# Reading a nanobody interface with phosphoserine phosphatase

The target is a bacterial phosphoserine phosphatase: MIEQNNRVLALFDFCETLVEFQSAARYLEIIANYRGYNMKQGLGHRVCAKLKRKVGKRIQKVLPKSYRNKFIQKPVNFEVLRGLGLKEAENIAQDFFEKELLLRVNERIMERVRYHQKLGHTIAIVSGGFEIYIRIFAKHFGIQYVVAVSLESSEGVLSGNMAGIHTMEHRKLYKLSQTLDLSMYDLAQSYAYSDCPSDIPLLSLVGNGIVVECGKDIEWAKILGFEIV

The starting binder is a nanobody (VHH): EVQLVESGGGLVQPGGSLRLSCAASGFPLEFFAMSWVRQAPGKGLEWIGRIYPLDITEYNPSLKSLVTISRDNSKNTLYLQMNSLRAEDTATYYCATKLGGGGDIGTLRYWGQGTTVTVSS

Co-folded model of the target and the binder:
């Protein structure tokens, strides 16, 4: 029996979950090319790397030593954003959505989005990607909420920093709790979808934490007993 | 190796209070949903409540006024505070987890050995 229930949350990671690639790195690569900037691996990732490293180390202790450092994503160079006009960044985000995001949607997971929409569930994207392009995706697919990285700007120009960046653990969860009053939802009946072990706290916030198989190693999900799709 | 060890049980008078502890090892407690469950003599398992990341709690409605679940992440320890205890609260109390998600009582995979609480005059 299918019930309409707006007290159920459906939380979705974006990269490697709703789309089949690392969208933040790609967006910054596009900007670097637009500006004639020669990107190097390992640049511009100070805050994100610190957050991932701290959470990853503690979670990795429940997993075999072979997982040490497996969950560290490529550094992202935020310097390419500094001085770019906000309107230019938004136009690039729109083009990125049309030419790349739409073409690389994970249709299996989008079926889950449509399922939750049909049941009246509250849907949110919760991502380490950038709000500037994720909001375009969310609007297109009728997704209600976006919790993602905001880019800092002043007088229409990007600073090259994240807005509201913190060194605290649970950054995604704290931002989520600021966007939605989690006490209004039946977390035991709620869902979360992600491909990444750094999202174990997000997947554990709800009764139905679901790990998305995307061609990468999923043994961590089996070890921890998450449902896998 | 995941291990859960409960403590703090014992004899308590009706109307009394007791705090149970669950020492967790092998995983960082703060990132996973944790449950308290009890079993009265000759009865089935009864779910007491659950704590999620961000310390969000859920309780069995019949027990909500009597219990509080909390944790101290620096000690990797889960707590169950019980108040206004009655004879029917005599049970073995367990902490348990699925690790992956919140899980119903039947899906909890890791259990402590339990600590016994006896409420008697």
């Amino acid at each position: 029996m299918i019930e309409q229930n707006n007290r159920v949350l459906a939380l979705f990671d974006f990269c490697e979950t709703l789309v089949e690639f690392q969208s933040a790195a790609r967006y910054l690569e596009i900007i670097a090319n637009y500006r004639g900037y020669n990107m190097k691996q390992g640049l511009g990732h100070r805050v994100c790397a610190k957050l991932k490293r701290k959470v990853g180390k503690r979670i990795q202790k429940v997993l075999p030593k072979s997982y040490r450092n497996k969950f560290i994503q490529k550094p992202v160079n935020f310097e390419v954003l500094r001085g770019l006009g906000l309107k230019e960044a938004e136009n690039i985000a729109q083009d990125f959505f049309e030419k790349e995001l739409l073409l690389r949607v994970n249709e299996r997971i989008m079926e889950r989005v449509r399922y939750h929409q049909k049941l009246g569930h509250t849907i949110a994207i919760v991502s380490g990607g950038f709000e500037i392009y994720i909001r375009i995706f969310a609007k297109h697919f009728g997704i209600q909420y976006v919790v993602a990285v905001s880019l800092e700007s002043s007088e229409g120009v990007l600073s090259g920093n994240m807005a509201g960046i913190h060194t605290m653990e649970h950054r995604k969860l704290y931002k989520l709790s600021q966007t939605l009053d989690l006490s209004m939802y039946d977390l035991a009946q709620s869902y979360a979808y992600s491909d990444c072990p750094s999202d174990i706290p997000l997947l554990s916030l709800v009764g139905n934490g679901i790990v998305v198989e995307c061609g990468k190693d999923i043994e961590w999900a089996k070890i921890l007993g998450f449902e896998i799709v | 190796e995941v291990q859960l060890v409960e403590s703090g049980g014992g004899l308590v008078q009706p109307g009394g209070s007791l705090r149970l502890s669950c020492a967790a090892s092998g995983f960082p407690l703060e990132f996973f949903a944790m449950s308290w469950v009890r079993q009265a003599p000759g009865k089935g398992l009864e779910w007491i409540g659950r704590i999620y990341p961000l310390d969000i709690t859920e309780y069995n409605p019949s027990l909500k006024s009597l219990v509080t679940i909390s944790r101290d992440n620096s000690k990797n320890t889960l707590y169950l505070q019980m108040n206004s205890l009655r004879a029917e609260d005599t049970a073995t109390y367990y902490c348990a987890t699925k690790l992956g998600g919140g899980g119903d009582i039947g899906t909890l995979r890791y259990w402590g050995q339990g600590t016994t609480v006896t409420v008697s005059s």

Residues are numbered sequentially along each chain, not by an antibody scheme. The site is largely helical. The binder's CDR1 loop meets target R58, I200 and P201, CDR2 covers a hydrophobic patch including target L173, L182, L187 and L205, and CDR3 reaches target L224.

The structures and binding effects described here, however plausible, are computed rather than measured. Each design is compared with the parent, the best design up to that point.

## 1. P28T+A33R

Binder P28 rests against target R58, while binder A33 only grazes target S204. What happens when both become polar?

Prediction: The pair is computed to be favorable, and this design becomes the parent. T28 stays against target R58 and adds a hydrogen bond to its backbone, while R33 bonds to the backbone of target S204 and V206. These bonds probably contribute, though this design cannot separate the swaps.

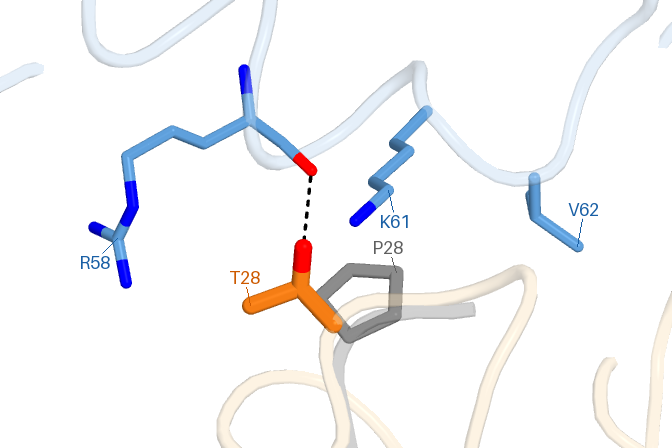
P28T near target R58, K61 and V62, with the old side chain gray, the new one orange and target residues blue. Dashes in these pictures mark polar contacts in a single prediction; the text goes by what most predictions agree on, which may be fewer bonds.

## 2. F31Y+L54Y

Binder F31 lies against target R58, I59, H170 and P201, and binder L54 against target L173 and Y174. Do tyrosines suit these places?

Prediction: This is a far poorer predicted binder, and the parent stays. The model cannot place it reliably on the target. Added bulk or buried hydroxyls may be responsible, at either position.

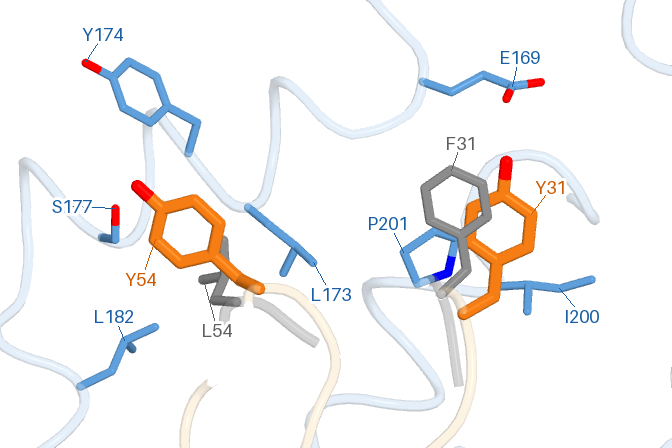
F31Y+L54Y among target residues including L173, Y174, I200 and P201.

## 3. R33M

Binder R33 hydrogen-bonds to the backbone of target S204 and V206. Can methionine, also long and flexible, take its place?

Prediction: The swap is expected to hurt, so R33 remains. M33 only brushes target S204, V206 and G207. New hydrogen bonds appear in CDR3, but apparently do not make up for the loss of arginine's donor groups.

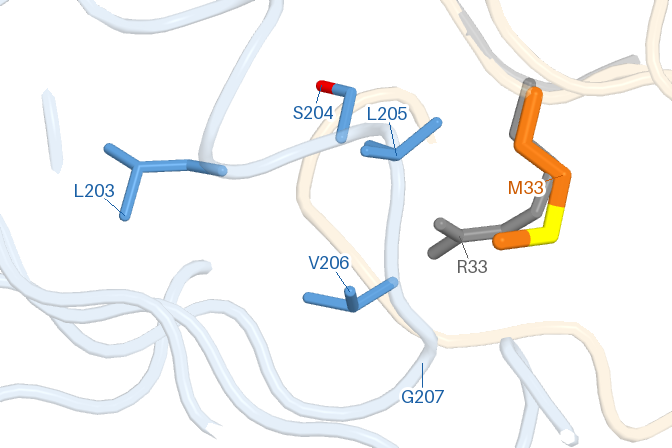
R33M beside target residues L203 through G207.

## 4. F31I

Binder F31 touches target R58, I59, H170 and P201, and its backbone bonds to target S204. How does a smaller, branched hydrophobe fare?

Prediction: Predicted affinity is lower, and the swap is dropped. I31 keeps the backbone bond and target P201 and gains I200, but leaves R58, I59 and H170. Branching close to the backbone may fit poorly here.

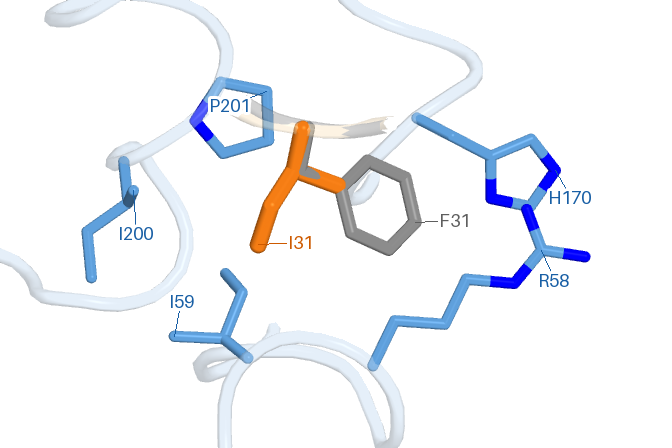
F31I with target R58, I59, H170, I200 and P201.

## 5. K98G

Binder K98 makes only glancing contact with target L224 and G225. What does removing its side chain do?

Prediction: The swap is predicted to be beneficial and joins the parent. G98 itself hardly meets the target, but binder F32 now settles against target L224, and binder R33 against target S204 and V206. CDR1 contacts with target V62 and H170 are lost. The benefit may be indirect, with glycine letting the loops rearrange.

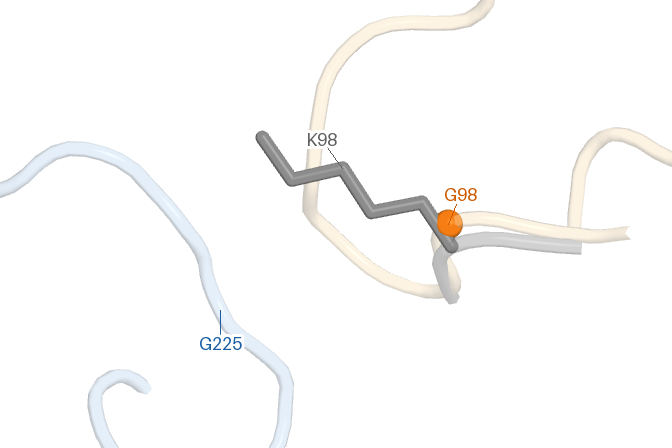
K98G near target G225.

## 6. R33W

Binder R33 now lies against target S204 and V206 as well as bonding to their backbone. Would tryptophan's broad ring serve here?

Prediction: The swap is computed to be strongly unfavorable and is discarded. No dependable bound arrangement emerges. A rigid indole probably cannot match arginine's reach and hydrogen bonding.

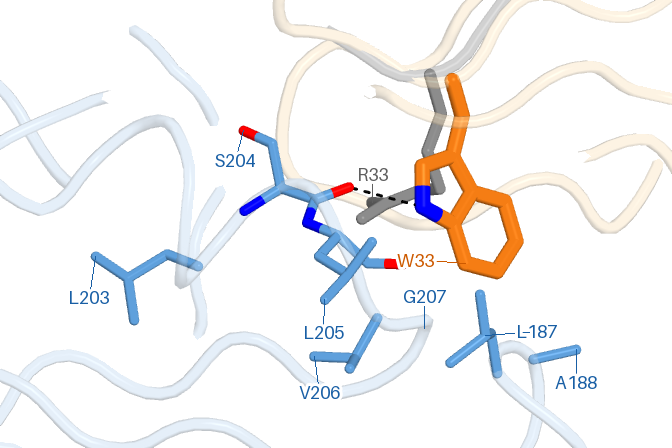
R33W with target L187, A188 and L203 through G207.

## 7. F31R+R33V

Binder F31 contacts target R58 and P201, while binder R33 holds target S204 and V206. What if arginine goes to position 31 and valine to 33?

Prediction: Predicted affinity is much lower, leaving the parent unchanged. The binding geometry is uncertain. Valine cannot make R33's side-chain bonds, and R31 might repel target R58, but neither effect is isolated.

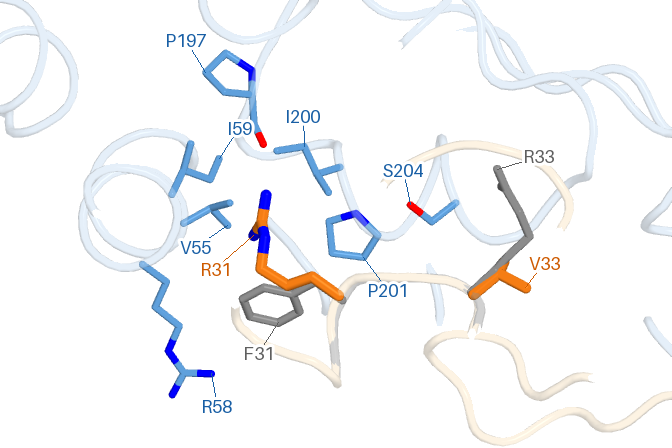
F31R+R33V laid onto the parent's pose, near target residues including R58, I200, P201 and S204.

## 8. G98S+G101A

Binder G98 skims target L224, and binder G101 skims target L224 and G225. How much do small side chains matter here?

Prediction: Together they are expected to hurt badly, and neither is kept. S98 and A101 make only faint contacts. Elsewhere, binder R33 and Y52 lose packing against target V206, and binder P53 trades target P201 for L173. One or both glycines may permit a loop shape that seats the rest of the binder.

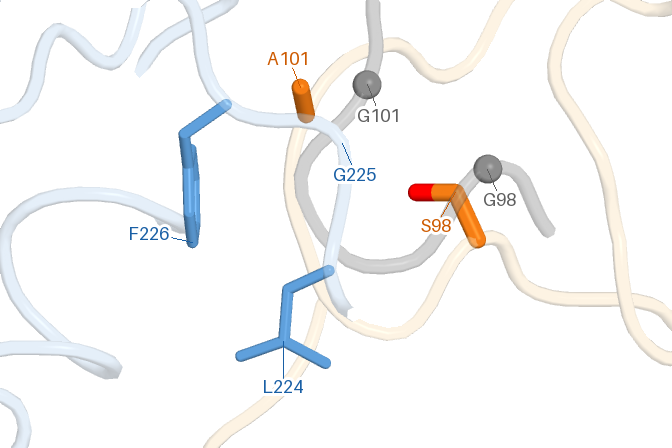
G98S+G101A beside target L224, G225 and F226.

## 9. I56V

Binder I56 nestles against target L182 and L187. Does trimming one carbon make a difference?

Prediction: The valine design is a poorer predicted binder, so I56 stays. V56 retains target L187 but loses L182, suggesting that isoleucine's length is needed to span both leucines.

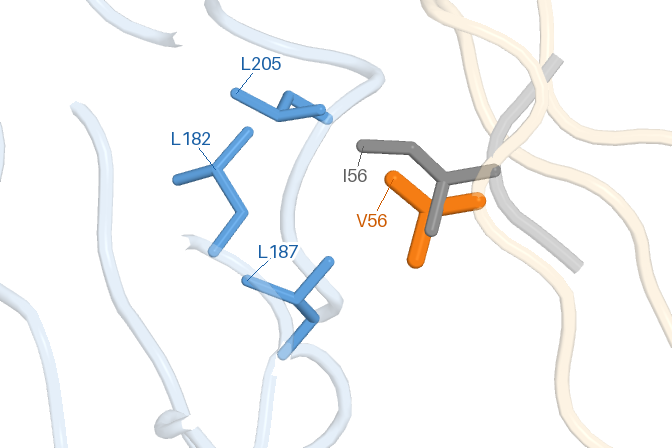
I56V with target L182, L187 and L205.

## 10. G103V

Binder G103 has no lasting contact with the target. What comes of placing valine there?

Prediction: Predicted affinity is higher, and G103V is carried forward. V103 lightly meets target A188 and G207. Such slight contacts do not explain the gain, though valine might steady the loop.

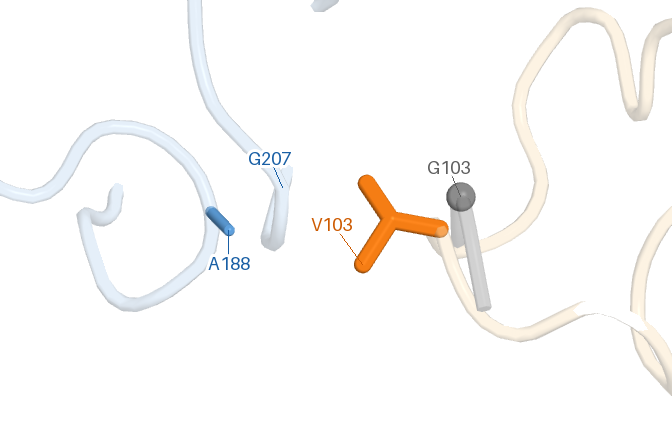
G103V near target A188 and G207.

## 11. G102S

Next door, binder G102 just reaches target G207. What does serine change?

Prediction: The swap is predicted to be neutral and is not adopted. S102 is similarly peripheral to target G207, and binder V103 moves snugly against target A188 without evident benefit. There seems to be room for a small side chain, but little for it to do.

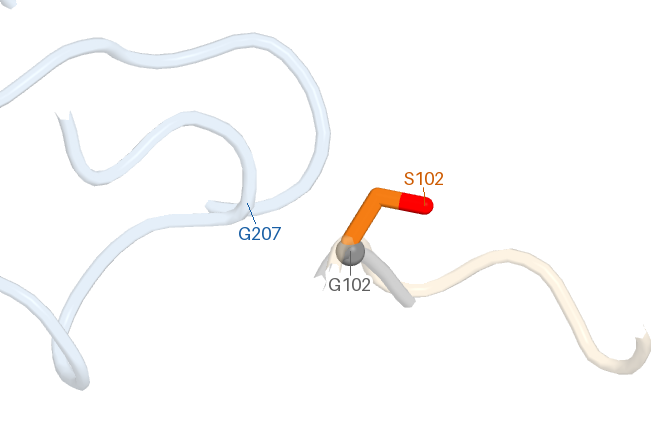
G102S beside target G207.

## 12. F31M

In the current parent, binder F31 leans on target I59 and P201, with its backbone bonded to target S204. Can a flexible chain replace the ring?

Prediction: Predicted affinity is about the same, and F31 is retained. M31 touches target I200 and P201 and keeps the backbone bond. Isoleucine makes the same contacts yet fares worse, so the difference may lie in methionine's unbranched shape or in the changed parent.

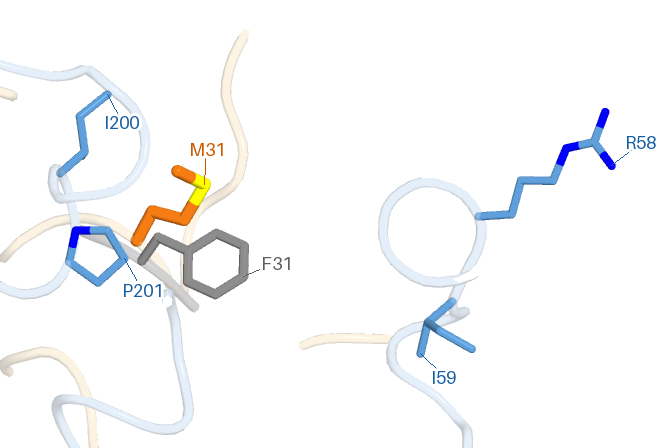
F31M with target R58, I59, I200 and P201.

## 13. E58L

Binder E58 sits close to target D186, and both are negatively charged. What follows when leucine removes the binder's charge?

Prediction: The swap is predicted to be strongly deleterious, so E58 stays. L58 scarcely reaches target A188, binder Y52 loses its hydrogen bond to that residue's backbone, and binder P53 loses target P201. Glutamate may help position CDR2, outweighing any repulsion.

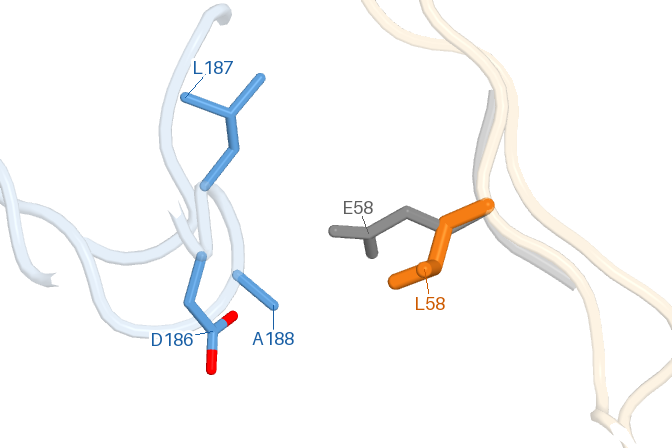
E58L near target D186, L187 and A188.

## 14. G101F

Binder G101 lies at the fringe of target L224 and G225. What does an aromatic ring bring?

Prediction: This swap is computed to be unfavorable and is left out. F101 rests on target G225, but binder Y52 loses contact with target V206. As with G98S+G101A, replacing glycine may disturb how the binder sits.

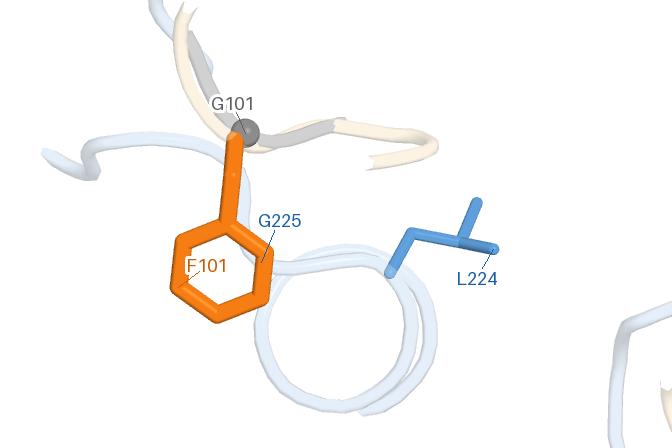
G101F beside target L224 and G225.

## 15. F31D

Binder F31 makes hydrophobic contact with target I59 and P201. How does a short, negative side chain compare?

Prediction: The swap is expected to neither help nor hurt, and the parent stands. D31 forms a salt bridge with target R58 and a hydrogen bond to H170, keeping the P201 contact and the backbone bond to S204. Polar interactions appear to offset the loss of the ring.

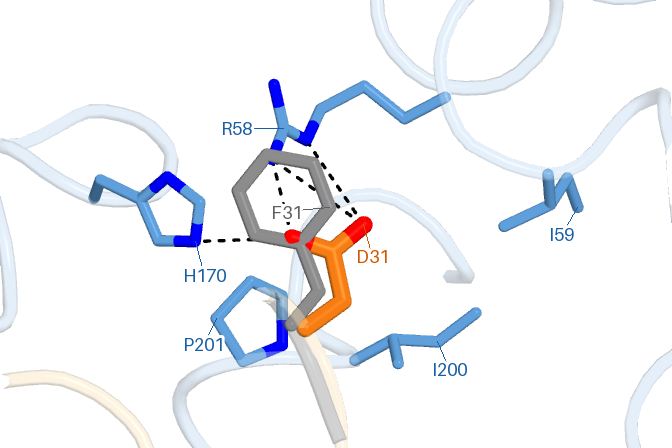
F31D with target R58, I59, H170, I200 and P201.

## What the target wants

The best design overall carries P28T+A33R+K98G+G103V. It is a far better predicted binder than the start, and its interface is modelled with confidence.

Its sequence is: EVQLVESGGGLVQPGGSLRLSCAASGFTLEFFRMSWVRQAPGKGLEWIGRIYPLDITEYNPSLKSLVTISRDNSKNTLYLQMNSLRAEDTATYYCATGLGGGVDIGTLRYWGQGTTVTVSS

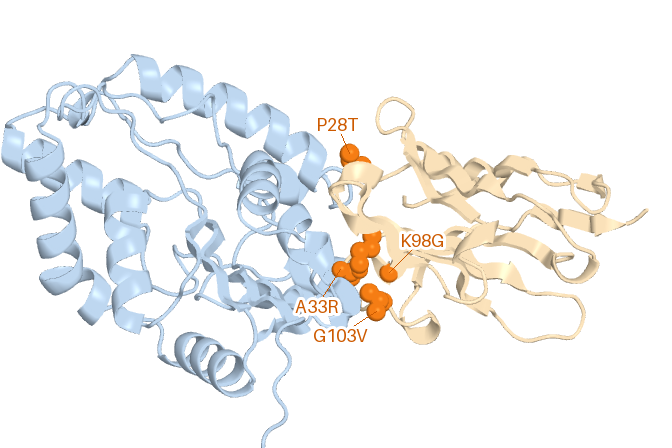
The whole final complex, with the target pale blue, the binder pale orange and side chains that differ from the start as orange spheres.

In CDR1, the predictions favor arginine at binder position 33, bonding to the backbone of target S204 and V206, over methionine or tryptophan. Binder T28 bonds to the backbone of target R58, though its separate value is untested. Position 31 accepts phenylalanine, methionine or aspartate, each keeping target P201 and S204. Isoleucine is disfavored there, while tyrosine and arginine appear only in unfavorable pairs.

In CDR2, the favored designs keep binder Y52, P53, L54 and I56 on the hydrophobic patch, with position 56 long enough to reach target L182. They also keep binder E58, despite the like charge nearby.

In CDR3, binder L99 and G100 hold target L224, and the predictions favor glycine at 98 and 101 and valine at 103, with glycine or serine at 102. They argue against adding a local contact or removing an apparent repulsion when doing so loosens the interface elsewhere.